The starting design is a 94-residue minibinder that lays one of its strands along a strand of its target, the bacterial quinol monooxygenase YgiN. Nothing here has been assayed: all structures and effects on binding are computed predictions.

Target sequence: MGEVTLSGLLVCRSDEEVAAVEAHLRAHIELTRAEPGCLSFDVVRTEDPWVWRVDERFDGPAAFAAHQQRVAAGEWGAATKTVERRYSVRGL

Starting binder sequence: GIRIYRRRNQIIIELSLEELKREARRRGLDPVQALYDIAQEKAREYGAASVKYIIYDSEGDIMAEATVERGSPELHTTIITPDARRARRRARRQ

Backbone model:
């Protein structure tokens, strides 16, 4: 089973969305990097203060799916649910 | 219900998020894995160059679009929430 990678953008459209990302991002990164099968997880703000670049690597589809489930059930998913996401996923 | 049709060399699949979740569960897959697998199956089955998804929320608004090219390892997605201005513009045109 090969690695699953995700790359893309989080694109905020309001100050409320930016505030939600800023308030929850550190914990989200820490929790994700602690997940079994997370090989790397980077979310960094771009030169546009409303946009973050997302780069994720997981050791397989099972680890990726577990991560998606945790996001859907947790505080990050809830707080940032309106934020537009433009992703490319490889290795599924 | 799920709607599947062809436009030129592209298969279009329209479904709700709940229909996607149900299909994913039937297959024993995460919904994102299901999108990728179904798209490659349909592209091969119909000889289409690509598959495009339009995914609707419970209110009937588009919440996501996704595209898979036949034989490509990539699934491309945009996950959006309609704003009040777009919803109001749609209502006015009807």
């Amino acid at each position: 089973m090969g690695e699953v990678t995700l790359s893309g953008l989080l694109v905020c459209r309001s100050d409320e969305e930016v505030a939600a990302v800023e308030a929850h991002l550190r914990a989200h990164i820490e929790l994700t990097r602690a997940e079994p099968g997370c090989l790397s997880f980077d979310v960094v703000r771009t030169e546009d203060p409303w946009v973050w670049r997302v780069d994720e690597r997981f050791d397989g589809p099972a680890a990726f799916a577990a991560h998606q489930q945790r996001v859907a059930a947790g505080e990050w998913g809830a707080a940032t649910k309106t934020v537009e996401r433009r992703y490319s996923v490889r290795g599924l | 219900g799920i709607r599947i049709y062809r436009r030129r060399n592209q298969i279009i699949i329209e479904l709700s998020l709940e229909e996607l979740k149900r299909e994913a569960r039937r297959r024993g897959l995460d919904p994102v894995q299901a999108l990728y697998d179904i798209a490659q199956e349909k592209a091969r089955e119909y000889g289409a160059a690509s598959v495009k998804y339009i995914i609707y929320d419970s209110e009937g608004d588009i919440m996501a679009e996704a595209t898979v090219e036949r034989g490509s390892p990539e699934l491309h997605t945009t996950i959006i929430t309609p704003d009040a201005r777009r919803a109001r513009r749609r209502a006015r045109r009807q």

Binder residues Leu75, Thr77 and Ile79 form backbone hydrogen bonds with target Val89, Tyr87 and Arg85, respectively. Just before this strand, binder Glu74 makes a salt bridge with target Arg90. From the binder's second helix, Val32 and Tyr36 meet target Leu92, with Val32 also reaching Phe64 on a target helix. Binder Asp30, in the preceding loop, rests against target Ala65. Each step below is compared with the baseline, the best design up to that point.

The P73G and L75I variant is built from the starting design, and it is predicted to be by far the weaker binder. In the baseline, loop residue Pro73 only grazes the target, while Leu75 leans on target Leu92. The variant cannot be placed reliably on YgiN. Glycine may loosen the loop, or isoleucine's branch near the backbone may fit poorly, but the two effects cannot be separated.

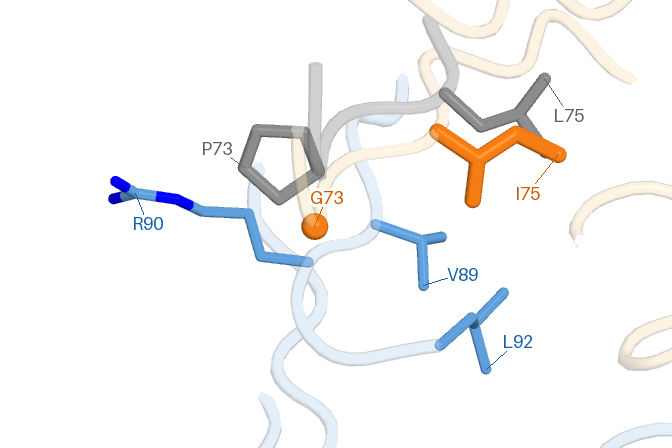
Binder swaps P73G and L75I, with old side chains in gray, new ones in orange, and target Val89, Arg90 and Leu92 in blue. Throughout, dashed lines are the polar contacts of just the one model drawn; the text goes by what most predictions agree on, which may be fewer bonds.

The binder with L75F and T77S is predicted to underperform the baseline by a wide margin. Both strand positions keep their backbone hydrogen bonds, Phe75 touches target Val89 as well as Leu92, and binder Gln33 gains contact with that same leucine. These contacts do not explain the loss.

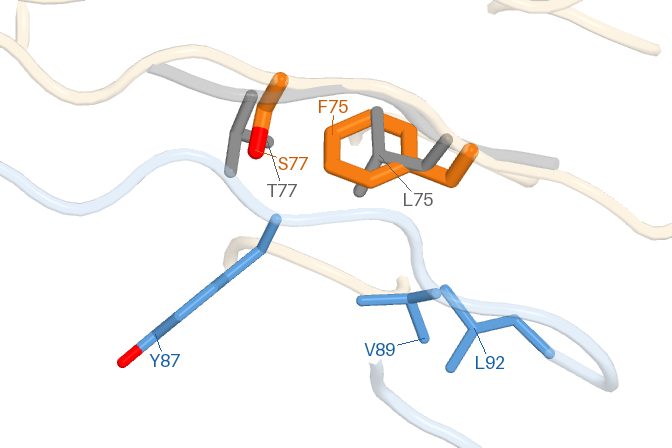
Binder swaps L75F and T77S beside target Tyr87, Val89 and Leu92.

The binder is altered by D30R and Y36N, and its modelled grip on the target is greatly loosened. The old side chains sit on target Ala65 and Leu92, respectively, whereas the variant has no dependable bound arrangement. Reversing the loop's charge could contribute, as could removing the aromatic ring from the helix.

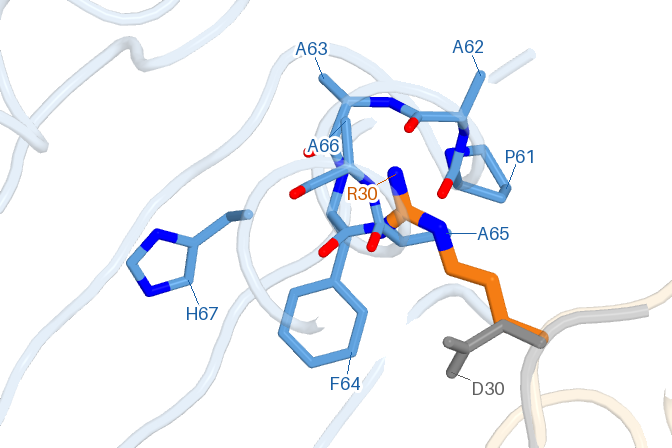
Binder swap D30R, with the variant laid onto the earlier design's pose, near target Pro61 through His67.

Versus the baseline, D30Y is predicted to bind better. Where aspartate meets only target Ala65, tyrosine spreads over Pro61, Ala62 and Ala65. These small nonpolar residues make a helix surface that probably suits a flat ring more than a carboxylate. Binder Gln33 also picks up target Pro61, and binder Ile79 picks up target Tyr87. D30Y is carried forward.

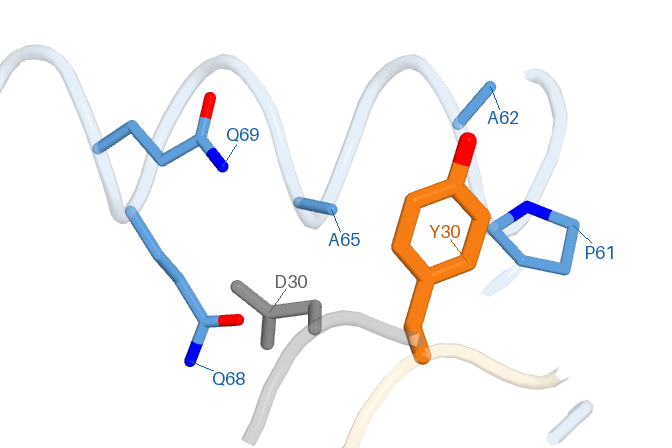
Binder swap D30Y with target Pro61, Ala62, Ala65, Gln68 and Gln69.

The Y36N variant is built from this new baseline and is computed to be much the weaker binder. Tyr36 lies against target Leu92, which the shorter, polar asparagine hardly reaches. A hydrogen bond to target Ser88 also passes from binder Glu74 to His76. Since this swap stands alone, it suggests that covering target Leu92 matters, and that Y36N could account for the earlier loss alongside D30R.

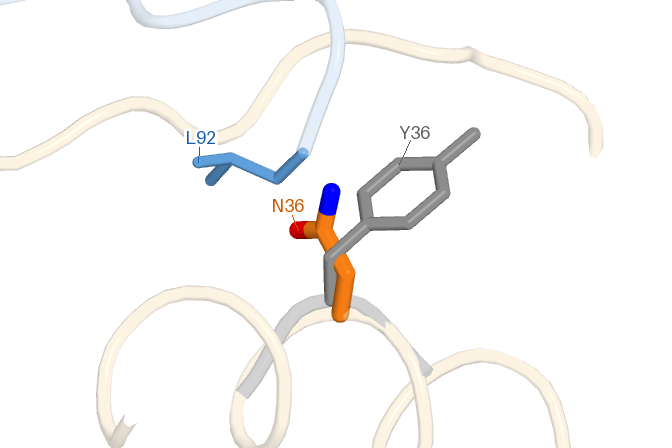
Binder swap Y36N next to target Leu92.

The binder with V32L and E74V is predicted to outbind the baseline. Leu32 keeps valine's partners, target Phe64 and Leu92, and may fill the space between them more fully. Val74 gives up the salt bridge to target Arg90 and the hydrogen bond to Ser88 but rests against both residues, while binder His76 takes over the bond to the serine. The salt bridge thus appears dispensable, although neither swap can be credited alone. Both join the baseline.

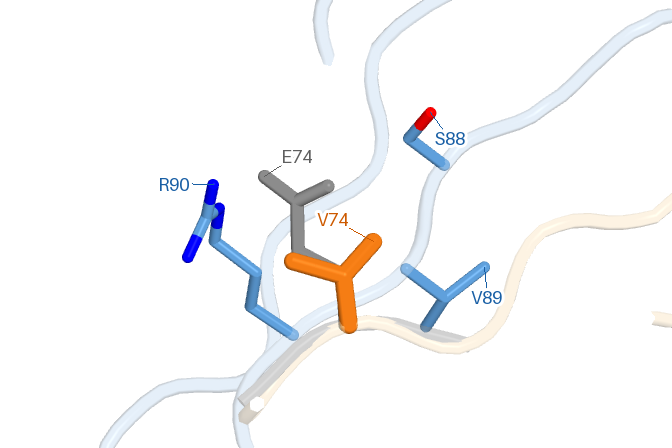
Binder swap E74V beside target Ser88, Val89 and Arg90.

The binder is altered by Q33F, which loosens its predicted grip. Gln33, on the second helix, touches target Pro61 and Leu92. Phenylalanine keeps these and adds target Val4 and Phe64, but binder Leu32 loses its hold on Leu92. The ring may be gaining its contacts at the expense of a well-seated neighbour.

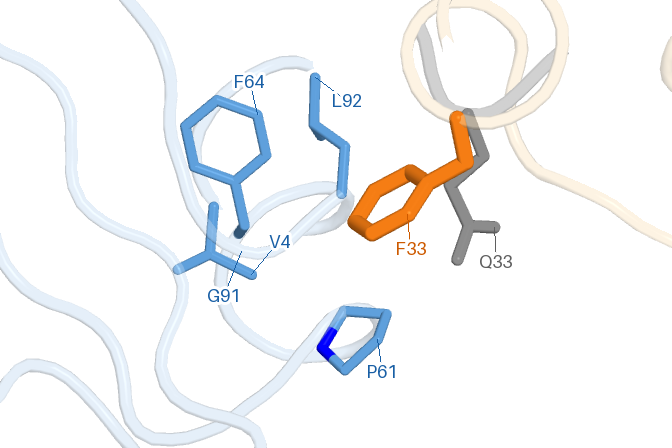
Binder swap Q33F among target Val4, Pro61, Phe64 and Leu92.

Versus the baseline, the pair I79V and I80A is expected to bind about equally well. Val79 retains the backbone hydrogen bond to target Arg85 but loses isoleucine's packing against Arg85 and Tyr87. Binder position 80 goes from no lasting contact to a faint one with target Glu84. Side-chain packing at this end of the strand seems to count for little, and neither swap is kept.

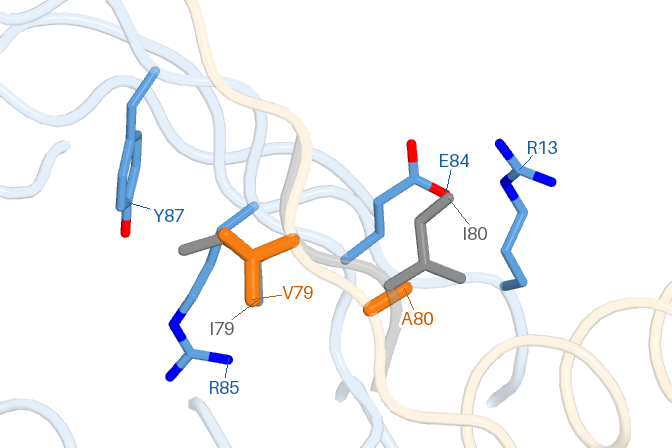
Binder swaps I79V and I80A with target Arg13, Glu84, Arg85 and Tyr87.

The T81S and R85F variant is built from the baseline, and its predicted binding is neither stronger nor weaker. Binder Ser81 settles against target Thr82, which the threonine only brushes. The binder's own position 85, in its third helix, has no stable contact with the target as arginine or phenylalanine. The baseline stays as it is.

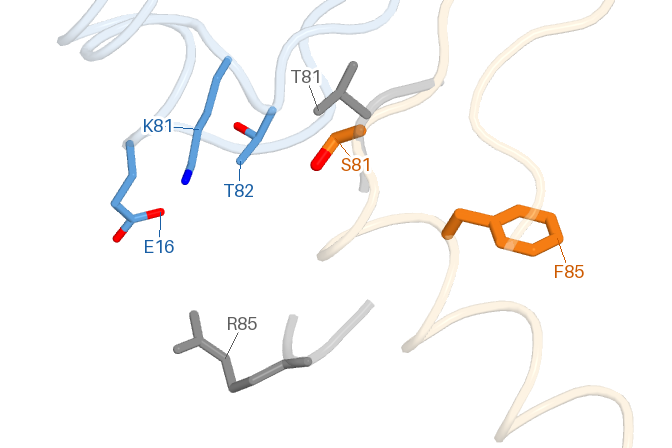
Binder swaps T81S and R85F with target Glu16, Lys81 and Thr82.

The binder with L32K and D83G is predicted to fall far short of the baseline. Leu32 sits against target Phe64 and Leu92, loop residue Asp83 has no regular target partner, and the variant yields no trustworthy placement. The likelier cause is lysine, whose charge would be costly to bury between nonpolar side chains, though a contribution from the glycine is not excluded.

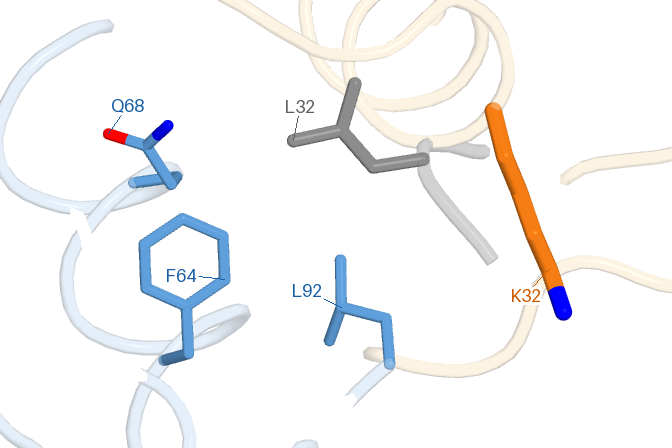
Binder swap L32K near target Phe64, Gln68 and Leu92.

The binder is altered by Q33M and D83T, and its computed grip is loosened. Met33 keeps target Pro61 but lets go of Leu92, while position 83 remains unengaged. Further along, binder Ile79 loses target Tyr87 and binder Ile80 gains target Glu84. Together with Q33F, this suggests that a more hydrophobic side chain is no advantage at position 33, although Q33M is not tested alone.

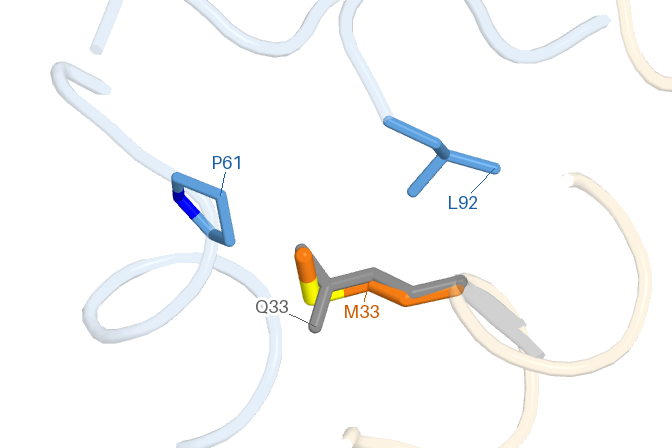
Binder swap Q33M with target Pro61 and Leu92.

Versus the baseline, the pair L75W and R93W is predicted to bind far worse. Trp75 preserves the backbone bond and touches target Val89 as well as Leu92, while binder position 93 has no lasting contact before or after. Nearby packing is reshuffled: binder Pro73 and Thr77 gain contacts, but Val74 comes off target Ser88 and Ile79 off target Tyr87. As with Phe75, a bulky ring may disturb how the strand sits.

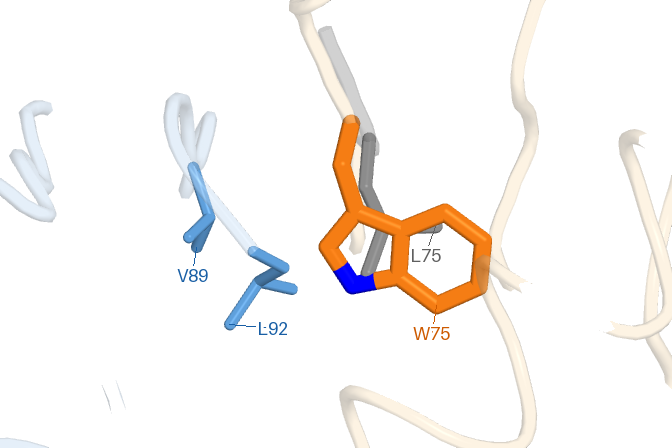
Binder swap L75W beside target Val89 and Leu92.

The I79Y variant is built from the baseline and is modelled as neither the stronger nor the weaker binder. Tyrosine reproduces isoleucine's backbone bond to target Arg85 and its packing against Arg85 and Tyr87. With valine also tolerated, this position probably contributes mainly through its backbone. Ile79 stays.

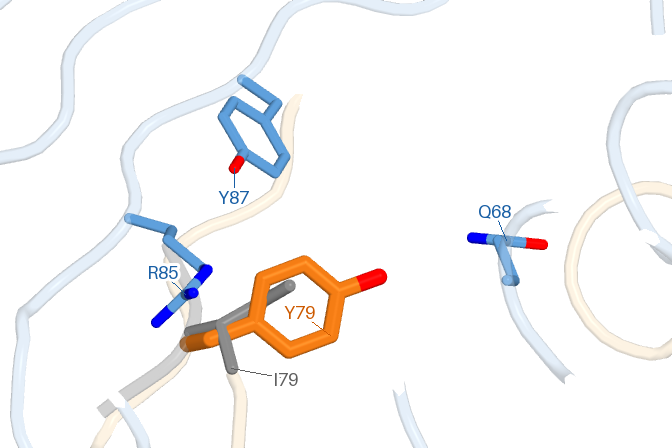
Binder swap I79Y with target Gln68, Arg85 and Tyr87.

The binder with T77L and T81G is predicted to outbind the baseline. Leu77 holds the same backbone bond to target Tyr87 as threonine does. In the following loop, Gly81 skims only target Lys81, where Thr81 skims both Lys81 and Thr82. Such similar contacts leave the gain unexplained. A nonpolar side chain on the strand or a more pliable loop might help, and both swaps are carried forward.

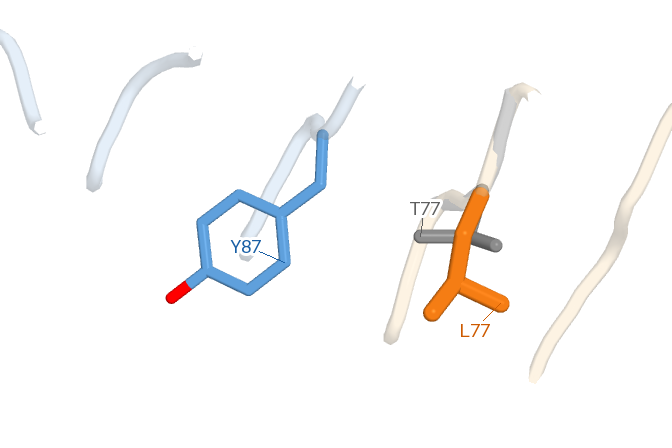
Binder swap T77L next to target Tyr87.

The binder is altered by L32F and R86Q, and its predicted grip stays about as it was. Phe32 meets target Phe64 and Leu92 just as leucine does, and binder position 86, in the third helix, makes no persistent contact either way. The site around position 32 appears to accept a larger nonpolar group without rewarding it. Neither swap is adopted.

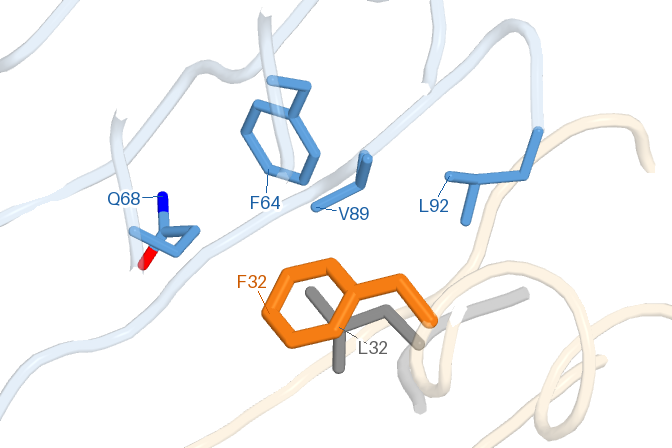
Binder swap L32F among target Phe64, Gln68, Val89 and Leu92.

Versus the baseline, the pair Y30I and L75Y is computed to bind worse. Ile30 keeps target Ala65 but trades Pro61 and Ala62 for Phe64, Gln68 and Gln69. Tyr75 retains leucine's contacts and adds packing against target Val89, and binder Pro73 gains a backbone bond to target Gly91. However, binder Leu32, Gln33 and Val74 lose target Leu92, Pro61 and Ser88, respectively. The binder seems to shift into a less favorable seat, and either swap could be responsible.

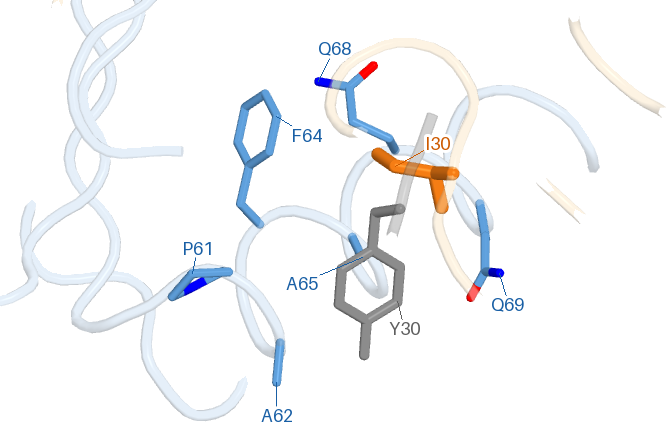
Binder swap Y30I with target Pro61, Ala62, Phe64, Ala65, Gln68 and Gln69.

The L77I variant is built from the baseline and is expected to be neither stronger nor weaker as a binder. The backbone bond to target Tyr87 persists, though binder Ile79 loses its packing against target Arg85. Position 77 seems indifferent to where its aliphatic side chain branches, and leucine is retained.

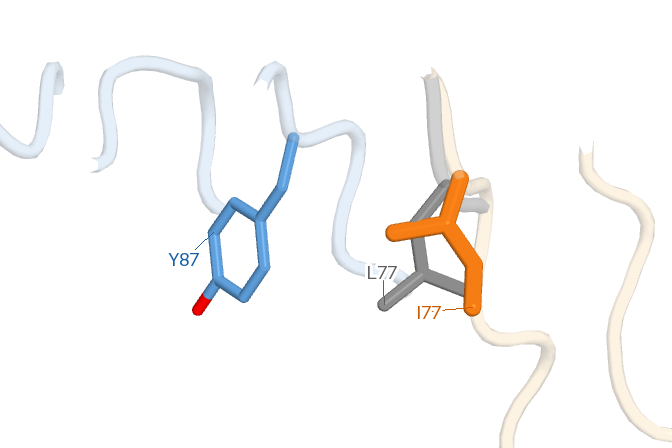
Binder swap L77I next to target Tyr87.

The best design overall carries D30Y, V32L, E74V, T77L and T81G. It is predicted to bind far better than the starting design, and its interface is modelled with confidence.

Final binder sequence: GIRIYRRRNQIIIELSLEELKREARRRGLYPLQALYDIAQEKAREYGAASVKYIIYDSEGDIMAEATVERGSPVLHLTIIGPDARRARRRARRQ

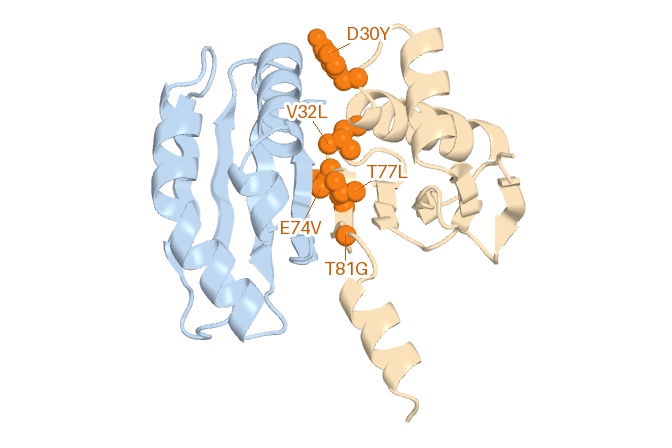
The whole final complex, with the target in pale blue, the binder in pale orange, and side chains that differ from the start as orange spheres.

Against YgiN, the predictions favor a binder that pairs a strand with target Arg85, Tyr87 and Val89 while covering the nonpolar surface of target Pro61, Phe64, Ala65 and Leu92. On the binder, that cover comes from tyrosine at 30, leucine or phenylalanine at 32, glutamine at 33 and tyrosine at 36. Along the binder's strand, they favor leucine at 75, although every alternative there comes paired with another swap. Leucine and isoleucine serve alike at 77, position 79 accepts several sizes, and valine can replace the salt-bridging glutamate at 74, with His76 bonding to target Ser88. Glycine at 81 is favored in combination with Leu77.

The predictions argue against a short polar residue at 36 and phenylalanine at 33, and, less directly, against a charge at 32, methionine at 33 and aromatic rings at 75. Extra contacts alone are a poor guide: the favored designs keep binder positions 32, 33, 36 and 75 seated together around target Leu92.